Designing a nanobody against a Dyadobacter HmuY-like protein

The surface this nanobody covers on its target, a heme-binding HmuY-like protein from Dyadobacter, consists of short stretches of strand and the surrounding loops. It mixes nonpolar side chains with acidic and basic ones.

Target sequence: MISQSIILNLLGLSLLGAPLPSDNPQNVAAEEKLIRDLDARQGSFTYFDLDKGEIVADSSENHWDIAFSKTRIVLNGGIHGSGSVQGQVLPTSFEALRQVPTDGFKSDTDTSAAIPYGSGNGWYTYDMRFHAIVALPDRSIIVKTTEGRYVKIQIKSYYKGAPEDIPSEESSFYTFRYSSADAEGHF

Starting nanobody: QVQLVESGGGLVQAGGSLRLSCAASGSISSLLSLGWYRQAPGKQRELVAVIFSNGVKTYADSVEGRSTISSDNAKNTVYLQLSSLKPEDTAVYYCNARQLVRRGRLRLYTYWGQGTQVTVSS

Structure prediction before any mutation:
């Protein structure tokens, strides 16, 4: 009699067999987005809204968060826009970044970039022998969007099709993934 | 292939210093970066310091101001000097290398050493 009650409790409440299944697929799937082959080849920026998950054709609408031009990434704040977007690059992989940092967020200025430019300084390194831009898997971009949400971002590839091997052409196409923190700052 | 061998770990008192060494061998003429990671029990592996082929260095915030990464090209060795050591620096320290290799196509390879234990006593 006691053993049947224990079995029914485990099936009915999951208090012991799990305080809840820890991997809720809807939470993971709903938070992570993948953007493929965002075209950053032009001399002007391609503007993107991280909350809506889409390119912003008119940056004056002021709901874009992040923008791309060749290897440069800028935010909608400071010298690049009237939004309040701040960000930083952390030397942490996308998977290992589980908490919003408590400090280090900054805006773009004339002398300082929130997403640093140059080989090894930000999201990439440049190999001069092969003229290749290599996205760094242990670097994550984190931004506070125009809507005040915290988003972590991994640049996965700078090349069209996000190939495992780096081709000699079709550069300046961003493939990246991102997800938002919850209200308590957890990813 | 690249082989990485760490040395210099051990037991050290809080406030002390330690120098870790990583000797690289094999096809090392094309290394993109060489650096150090660490993993404490129950924590995820984290970057400590890295030096890129262009000489740029990056340090994790937790060790900035207390660490120096350097290389000796004649010995194919990278060093991590840690000072003002704290009990929270206790971890296994891993050498890491990244290499871009062309064999028809360009491919990125990542190599890890087996690690060296650093223990900081209070």
């Amino acid at each position: 009699m006691i053993s049947q009650s224990i079995i029914l409790n485990l099936l009915g409440l999951s208090l012991l067999g799990a305080p809840l299944p820890s991997d809720n697929p809807q939470n993971v799937a709903a938070e992570e987005k993948l953007i493929r082959d965002l075209d950053a080849r032009q001399g002007s920026f391609t503007y993107f809204d991280l909350d809506k998950g889409e390119i912003v054709a008119d940056s004056s609408e002021n709901h874009w968060d992040i923008a791309f031009s060749k290897t440069r990434i800028v935010l909608n704040g400071g010298i690049h826009g009237s939004g309040s977007v701040q960000g930083q690059v952390l030397p942490t992989s996308f998977e290992a970044l589980r908490q919003v940092p408590t400090d280090g967020f900054k805006s773009d200025t004339d002398t300082s970039a929130a997403i640093p430019y140059g080989s090894g300084n930000g999201w990439y390194t440049y190999d001069m022998r092969f003229h290749a831009i290599v996205a760094l898997p242990d670097r994550s971009i984190i931004v506070k969007t125009t809507e005040g949400r915290y988003v972590k971002i991994q640049i996965k590839s700078y090349y069209k099709g996000a190939p495992e091997d780096i081709p000699s052409e079709e550069s300046s196409f961003y493939t990246f993934r991102y997800s938002s923190a919850d209200a308590e700052g957890h990813f | 292939q690249v082989q990485l061998v760490e040395s210099g770990g051990g037991l050290v008192q809080a406030g002390g210093s330690l120098r870790l060494s990583c000797a690289a061998s094999g096809s090392i003429s094309s290394l993109l970066s060489l650096g150090w990671y660490r993993q404490a029990p129950g924590k995820q592996r984290e970057l400590v310091a890295v030096i890129f082929s262009n000489g740029v260095k990056t340090y994790a915030d937790s060790v900035e101001g207390r660490s120096t990464i350097s290389s000796d090209n004649a010995k194919n060795t990278v060093y991590l000097q840690l000072s003002s050591l704290k009990p929270e620096d206790t971890a296994v320290y891993y050498c890491n290398a990244r290499q871009l290799v062309r064999r028809g196509r360009l491919r990125l390879y990542t190599y890890w050493g087996q690690g060296t234990q650093v223990t900081v006593s209070s």

All structures and binding outcomes here are computed, not measured. Numbering runs sequentially along each chain, with no antibody scheme. Swaps are always in the binder, in its CDR loops, and the residues they touch belong to the target. Each candidate is made from the best design so far and compared with it, and its swaps are dropped unless stated otherwise.

1. Problem: In CDR3, Arg102 rests on the target's Phe130 and Leu108 on Val134. Is a candidate with Arg102Asn and Leu108Met predicted to be better, worse or tied? Solution: Far worse. No reliable binding pose emerges. A shorter side chain at 102 or a more flexible one at 108 may cover these nonpolar residues poorly, but the two effects cannot be separated.

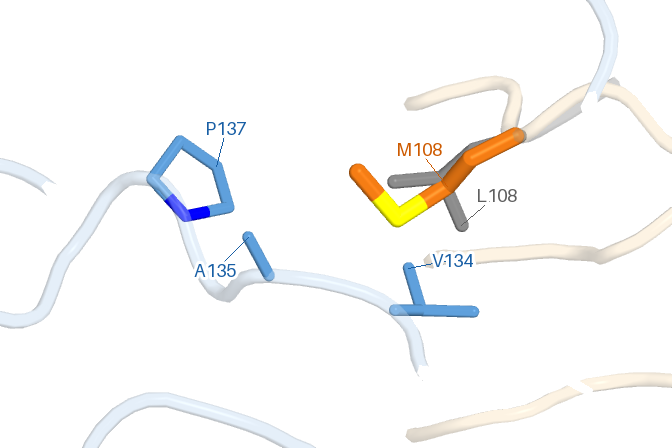
Leu108Met near Val134, Ala135 and Pro137, with the old side chain gray, the new one orange and target residues blue. The close-ups each come from a single predicted structure, whose polar contacts are dashed; a bond that most other predictions lack is treated as absent in the text.

2. Problem: Ser33 in CDR1 and Gly104 in CDR3 have no stable partners, while Arg107 forms salt bridges with Glu164 and Asp165. Does predicted binding survive Ser33Val, Gly104Arg and Arg107Tyr intact? Solution: Yes, and it improves, so all three carry forward. Tyr107 lies against Asp165 without the salt bridges, and Val33 and Arg104 make no lasting contact. These contacts do not explain the gain.

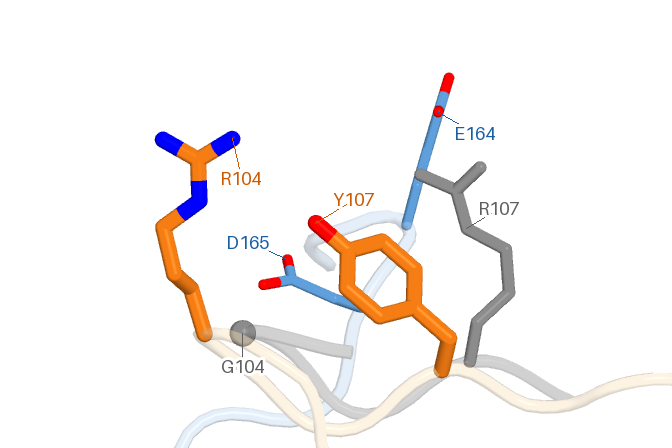
Arg107Tyr and Gly104Arg, with the target's Glu164 and Asp165.

3. Problem: Asn54 in CDR2 hydrogen-bonds to the backbone of Ser119. In CDR3, Leu100 touches Asp127, Phe130 and Val134 and makes a backbone hydrogen bond to Arg129, while Arg105 pairs with Asp165. Should we expect tighter, looser or the same binding from Asn54Leu, Leu100Trp and Arg105Tyr? Solution: Far looser, with no dependable pose. Lost polar bonds or crowding by tryptophan could be responsible.

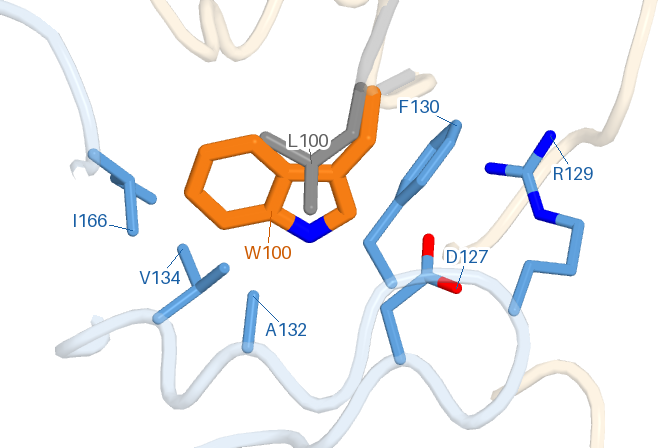
Leu100Trp overlaid on the earlier pose, near Asp127, Arg129, Phe130 and Val134.

4. Problem: Phe52 in CDR2 sits against Gly120, Thr125 and Leu136. Is Phe52Tyr predicted to come out better, worse or tied? Solution: Far worse, and the nanobody cannot be placed with confidence. Tyrosine adds only a hydroxyl, which suggests that this site lacks either room or a hydrogen-bond partner for it.

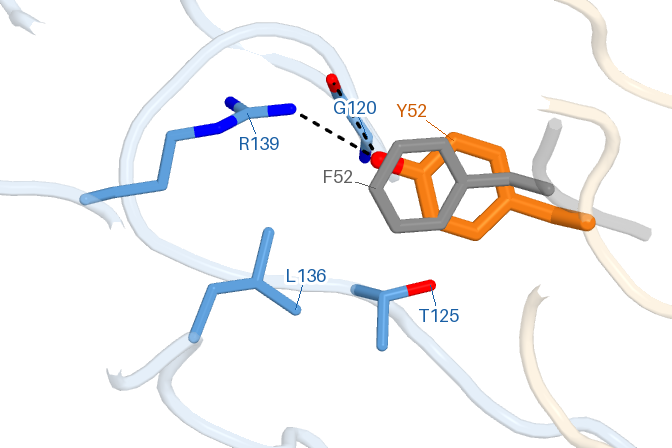
Phe52Tyr among Gly120, Thr125, Leu136 and Arg139.

5. Problem: Val56, also in CDR2, rests on Gly120. Does modelled binding come through Val56Pro intact? Solution: No, it weakens greatly. Proline only grazes Ser119, Gly120 and Asn121, and in CDR3 Leu106 loses touch with Ile166. Glycine has no side chain and invites a close fit, which proline's ring and restricted backbone probably spoil.

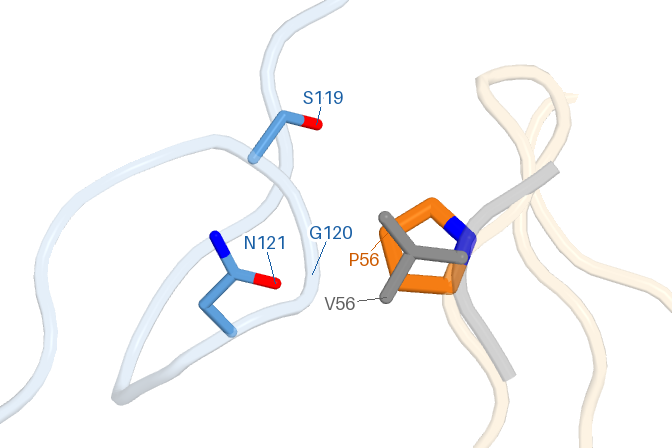
Val56Pro beside Ser119, Gly120 and Asn121.

6. Problem: Val56Tyr puts an aromatic ring where valine meets Gly120. Is the expected binding tighter, looser or the same? Solution: Far looser, with no convincing pose. Taken with proline, this suggests that the target's loop suits valine's compact shape and accepts neither added bulk nor a constrained backbone.

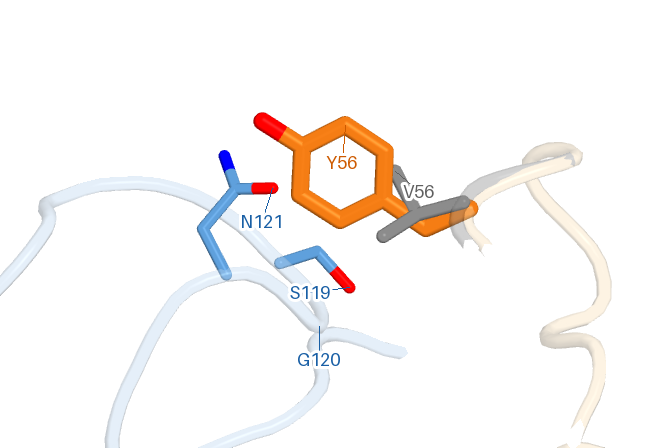
Val56Tyr overlaid on the earlier pose, beside Ser119, Gly120 and Asn121.

7. Problem: Asn54 bonds to Ser119, Arg98 in CDR3 leans on Pro137, and Arg105 pairs with Asp165. Are Asn54Asp, Arg98Glu and Arg105Val together predicted to be better, worse or tied? Solution: Far worse, and no trustworthy pose remains. Removing two positive charges and adding two negative ones plausibly clashes with a surface bearing Asp138 and Asp165, though no single swap can be blamed.

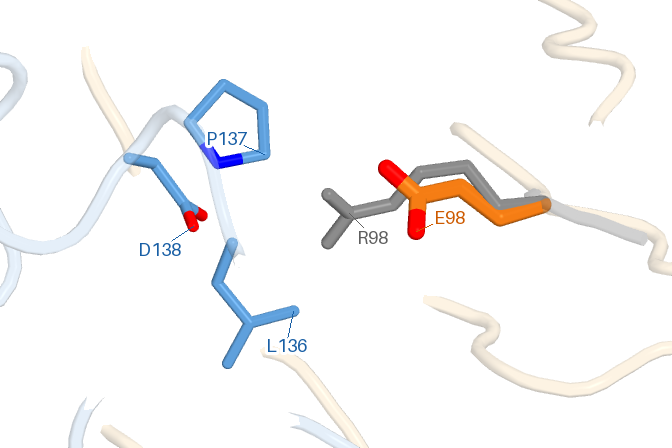
Arg98Glu overlaid on the earlier pose, near Leu136, Pro137 and Asp138.

8. Problem: Asn54 and Arg98 still meet Ser119 and Pro137. Leu106 in CDR3 touches Phe130 and Ile166, bonding backbone to backbone with the latter. Does predicted binding withstand Asn54Arg, Arg98Ser and Leu106Arg? Solution: No, it falls sharply and the pose becomes uncertain. A charge among the nonpolar neighbors of position 106 may be costly, but either other swap could also matter.

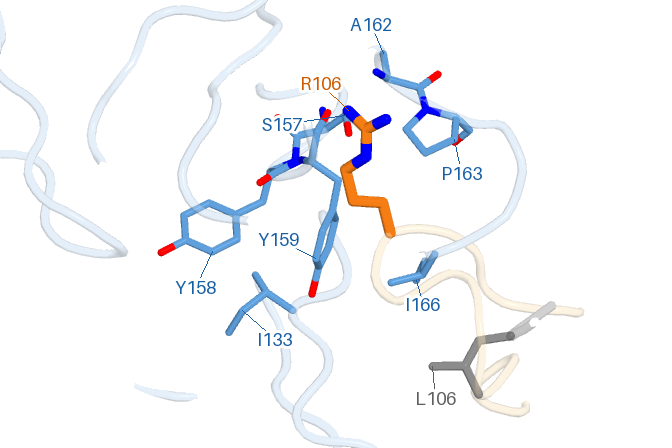
Leu106Arg overlaid on the earlier pose, near Ile133, Tyr159, Pro163 and Ile166.

9. Problem: Asn54Thr alone changes the side chain that hydrogen-bonds to Ser119. Is modelled binding tighter, looser or the same? Solution: Far looser, without a reliable pose. Threonine is polar too, but shorter and branched, so the bond probably depends on the particular reach and geometry of asparagine's amide.

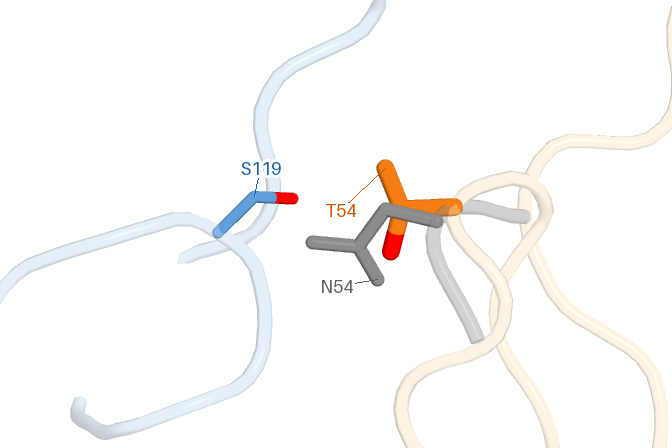
Asn54Thr next to the target's Ser119.

10. Problem: Leu32 in CDR1 covers Thr125, Asp127 and Val134, while Leu100 touches Asp127, Phe130 and Val134 and bonds to Arg129. Is Leu32Ile with Leu100Val predicted to be better, worse or tied? Solution: Far worse, and no firm placement is found. Both replacements are nonpolar but branch nearer the backbone, so shape probably matters at one or both positions.

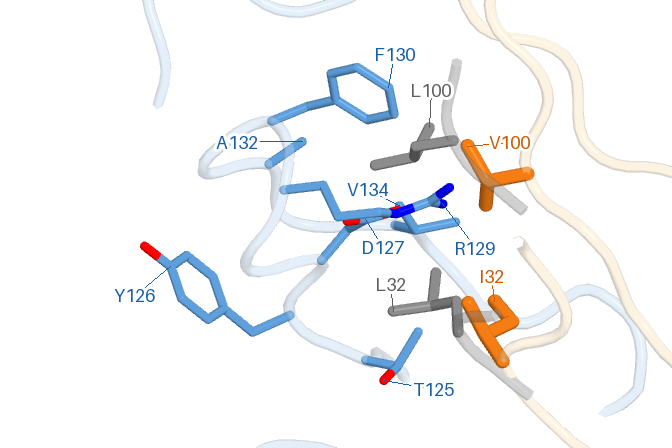
Leu100Val and Leu32Ile near Thr125, Asp127, Phe130 and Val134.

11. Problem: Ser30 in CDR1 lies against Arg129 and hydrogen-bonds to it through both backbone and side chain. Does computed binding survive Ser30Gly intact? Solution: No, it weakens, though less severely than in the preceding candidates. Glycine only brushes Arg129. Losing the hydroxyl and loosening the backbone likely cost this polar contact.

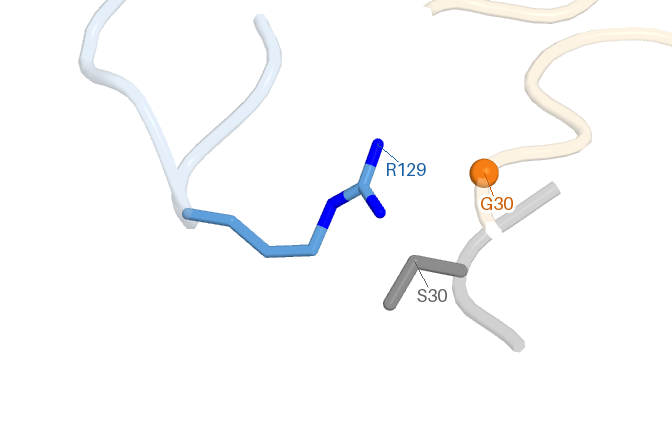
Ser30Gly beside the target's Arg129.

12. Problem: Gln99 and Val101 in CDR3 have no consistent contact with the target. Should Gln99Glu with Val101Gly give tighter, looser or the same predicted binding? Solution: Tighter, and both swaps are kept. Glu99 still has no partner and Gly101 only grazes Phe130, but their neighbors change. Arg104 now rests on Ile166 and bonds with it backbone to backbone, and Leu106 reaches Tyr159. Meanwhile Leu100 loses its bond to Arg129, Arg102 leaves Phe130, and Arg105 stops pressing against Asp165. The loop appears to reseat, perhaps through glycine's flexibility, although neither swap is tested alone.

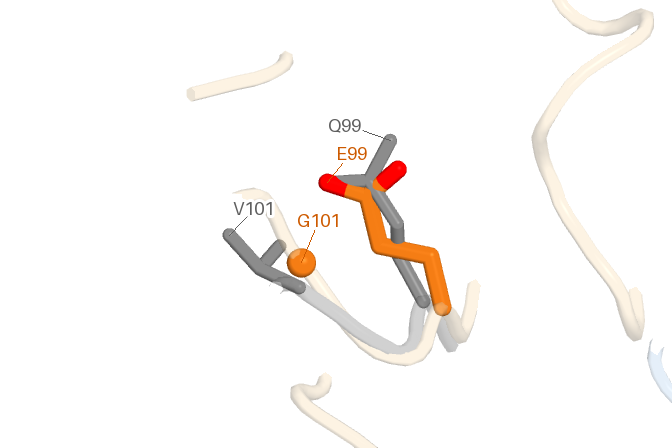
Val101Gly and Gln99Glu, with the old binder overlaid on the new pose and no target residue close enough to draw.

13. Problem: Leu32 now touches Thr125 and Asp127, and Leu100 touches Asp127, Phe130 and Val134. Is the prediction for Leu32Arg with Leu100Met better, worse or a tie? Solution: Far worse, with no credible pose. Arginine could in principle pair with Asp127, but this candidate again suggests that at least one of the two sites needs leucine's shape.

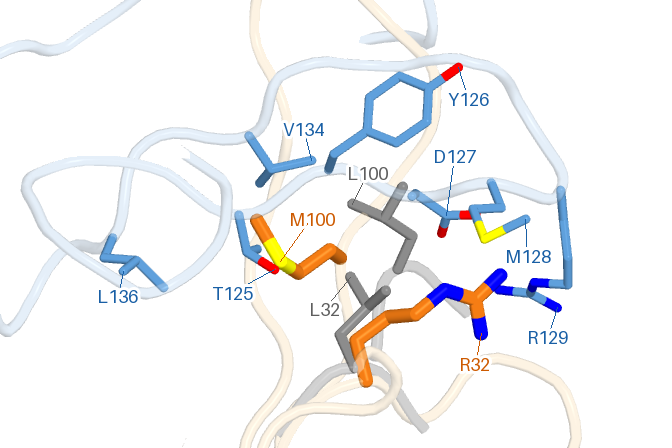
Leu100Met and Leu32Arg overlaid on the earlier pose, near Thr125, Asp127, Arg129 and Val134.

14. Problem: Ser30 by now only brushes Arg129, Asn54 bonds to Ser119, and Leu100 covers Asp127, Phe130 and Val134. Does modelled binding hold up under Ser30Glu, Asn54Gln and Leu100Thr? Solution: No, it weakens greatly and the pose shifts. Glu30 finds no stable partner, Gln54 merely grazes Thr125, and Thr100 hydrogen-bonds to Arg129. The framework's Tyr37 also loses its hydrogen bond to Asp138. One new polar bond seems poor compensation for these losses.

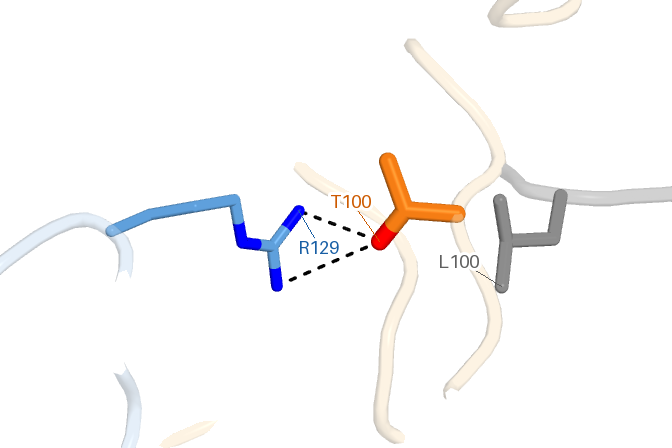
Leu100Thr near Arg129, with the old binder overlaid on the new pose.

15. Problem: Arg104 lies on Phe130 and Ile166 and shares a backbone hydrogen bond with Ile166. Is Arg104Leu expected to bind more tightly, more loosely or the same? Solution: Far more loosely. Leu104 makes no lasting contact, and Leu106 loses Tyr159 and its backbone bond with Glu164. Regained contacts of Leu32 with Val134, Arg105 with Asp165 and Leu106 with Phe130 do not make up for it. Arginine's length or charge probably helps hold the loop in its newer arrangement.

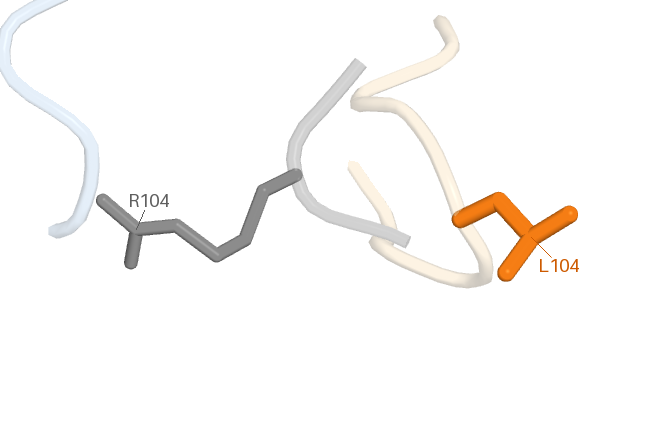
Arg104Leu, with the old binder overlaid on the new pose and no target residue close enough to draw.

16. Problem: Thr110 in CDR3 has no stable contact with the target. Is Thr110Asp predicted to be better, worse or tied? Solution: Better, and the swap is kept. Asp110 has no target partner either, but Leu108 gains contacts with Thr125 and Leu136. The effect seems indirect, perhaps a change in how the arginine-rich loop is held.

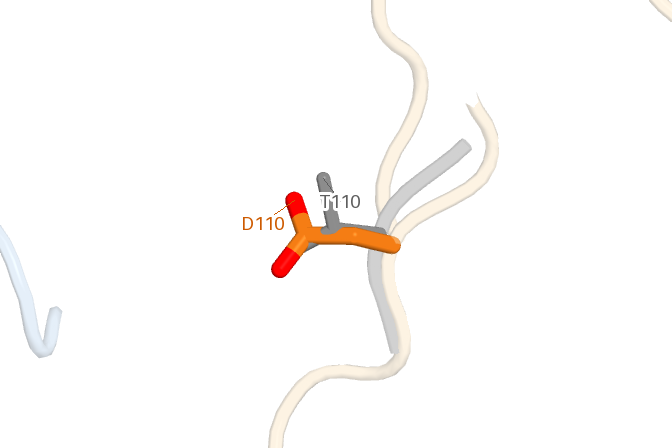
Thr110Asp, with no target residue close enough to draw.

17. Problem: Leu106 touches Tyr159, Asp165 and Ile166 and bonds backbone to backbone with Glu164. Does predicted binding survive Leu106Ile intact? Solution: No, it drops steeply. Isoleucine keeps the backbone bond and lies against Glu164 and Asp165, but misses Tyr159 and Ile166, while Leu108 loses Leu136. Branching nearer the backbone probably keeps it from the nonpolar surface that leucine reaches.

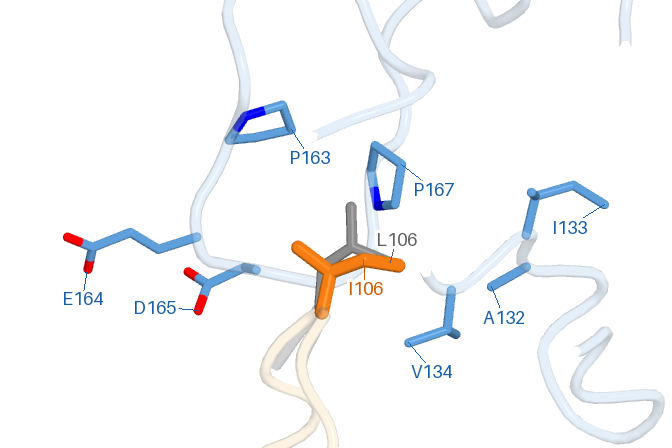
Leu106Ile near Ile133, Val134, Pro163, Glu164 and Asp165.

The best design overall is candidate 16, carrying Ser33Val, Gln99Glu, Val101Gly, Gly104Arg, Arg107Tyr and Thr110Asp. It is predicted to bind far better than the start, with a confidently modelled interface.

Final nanobody: QVQLVESGGGLVQAGGSLRLSCAASGSISSLLVLGWYRQAPGKQRELVAVIFSNGVKTYADSVEGRSTISSDNAKNTVYLQLSSLKPEDTAVYYCNARELGRRRRLYLYDYWGQGTQVTVSS

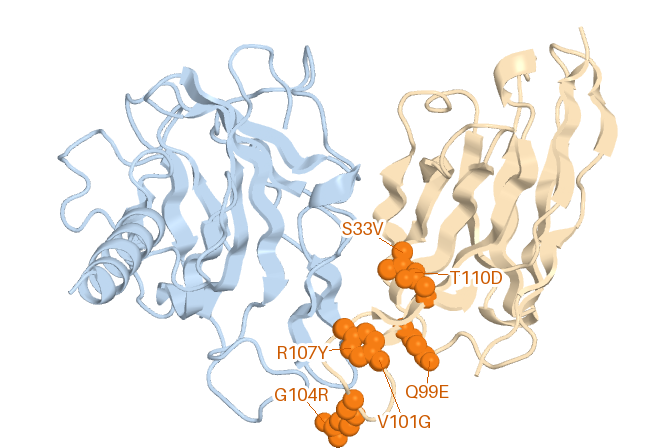
The final complex, with the target pale blue, the binder pale orange and side chains that differ from the start as orange spheres.

What does this target want from a binder? In CDR2, the predictions favor phenylalanine at 52 against Gly120, Thr125 and Leu136, asparagine at 54 for the Ser119 backbone, and compact valine at 56 over Gly120. In CDR3, they favor arginine at 104 against Phe130 and leucine at 106 against Tyr159 and Ile166, both also bonding backbone to backbone with the target.

The leucines at 32, 100 and 108 cover Asp127 and the patch around Val134. Arg98 forms a salt bridge with Asp138, and Arg105 with Glu164 and Asp165. These five look worth keeping, although each is changed only alongside other swaps. The binder's Tyr37, Leu47 and Thr58, never varied, add contacts with Asp138, Pro91 and Arg139.

The predictions argue against replacing these fitted side chains, even with close relatives such as tyrosine at 52 or isoleucine at 106, and against glycine at 30. They favor exploring CDR3 positions with little direct contact, since every improved candidate changes at least one.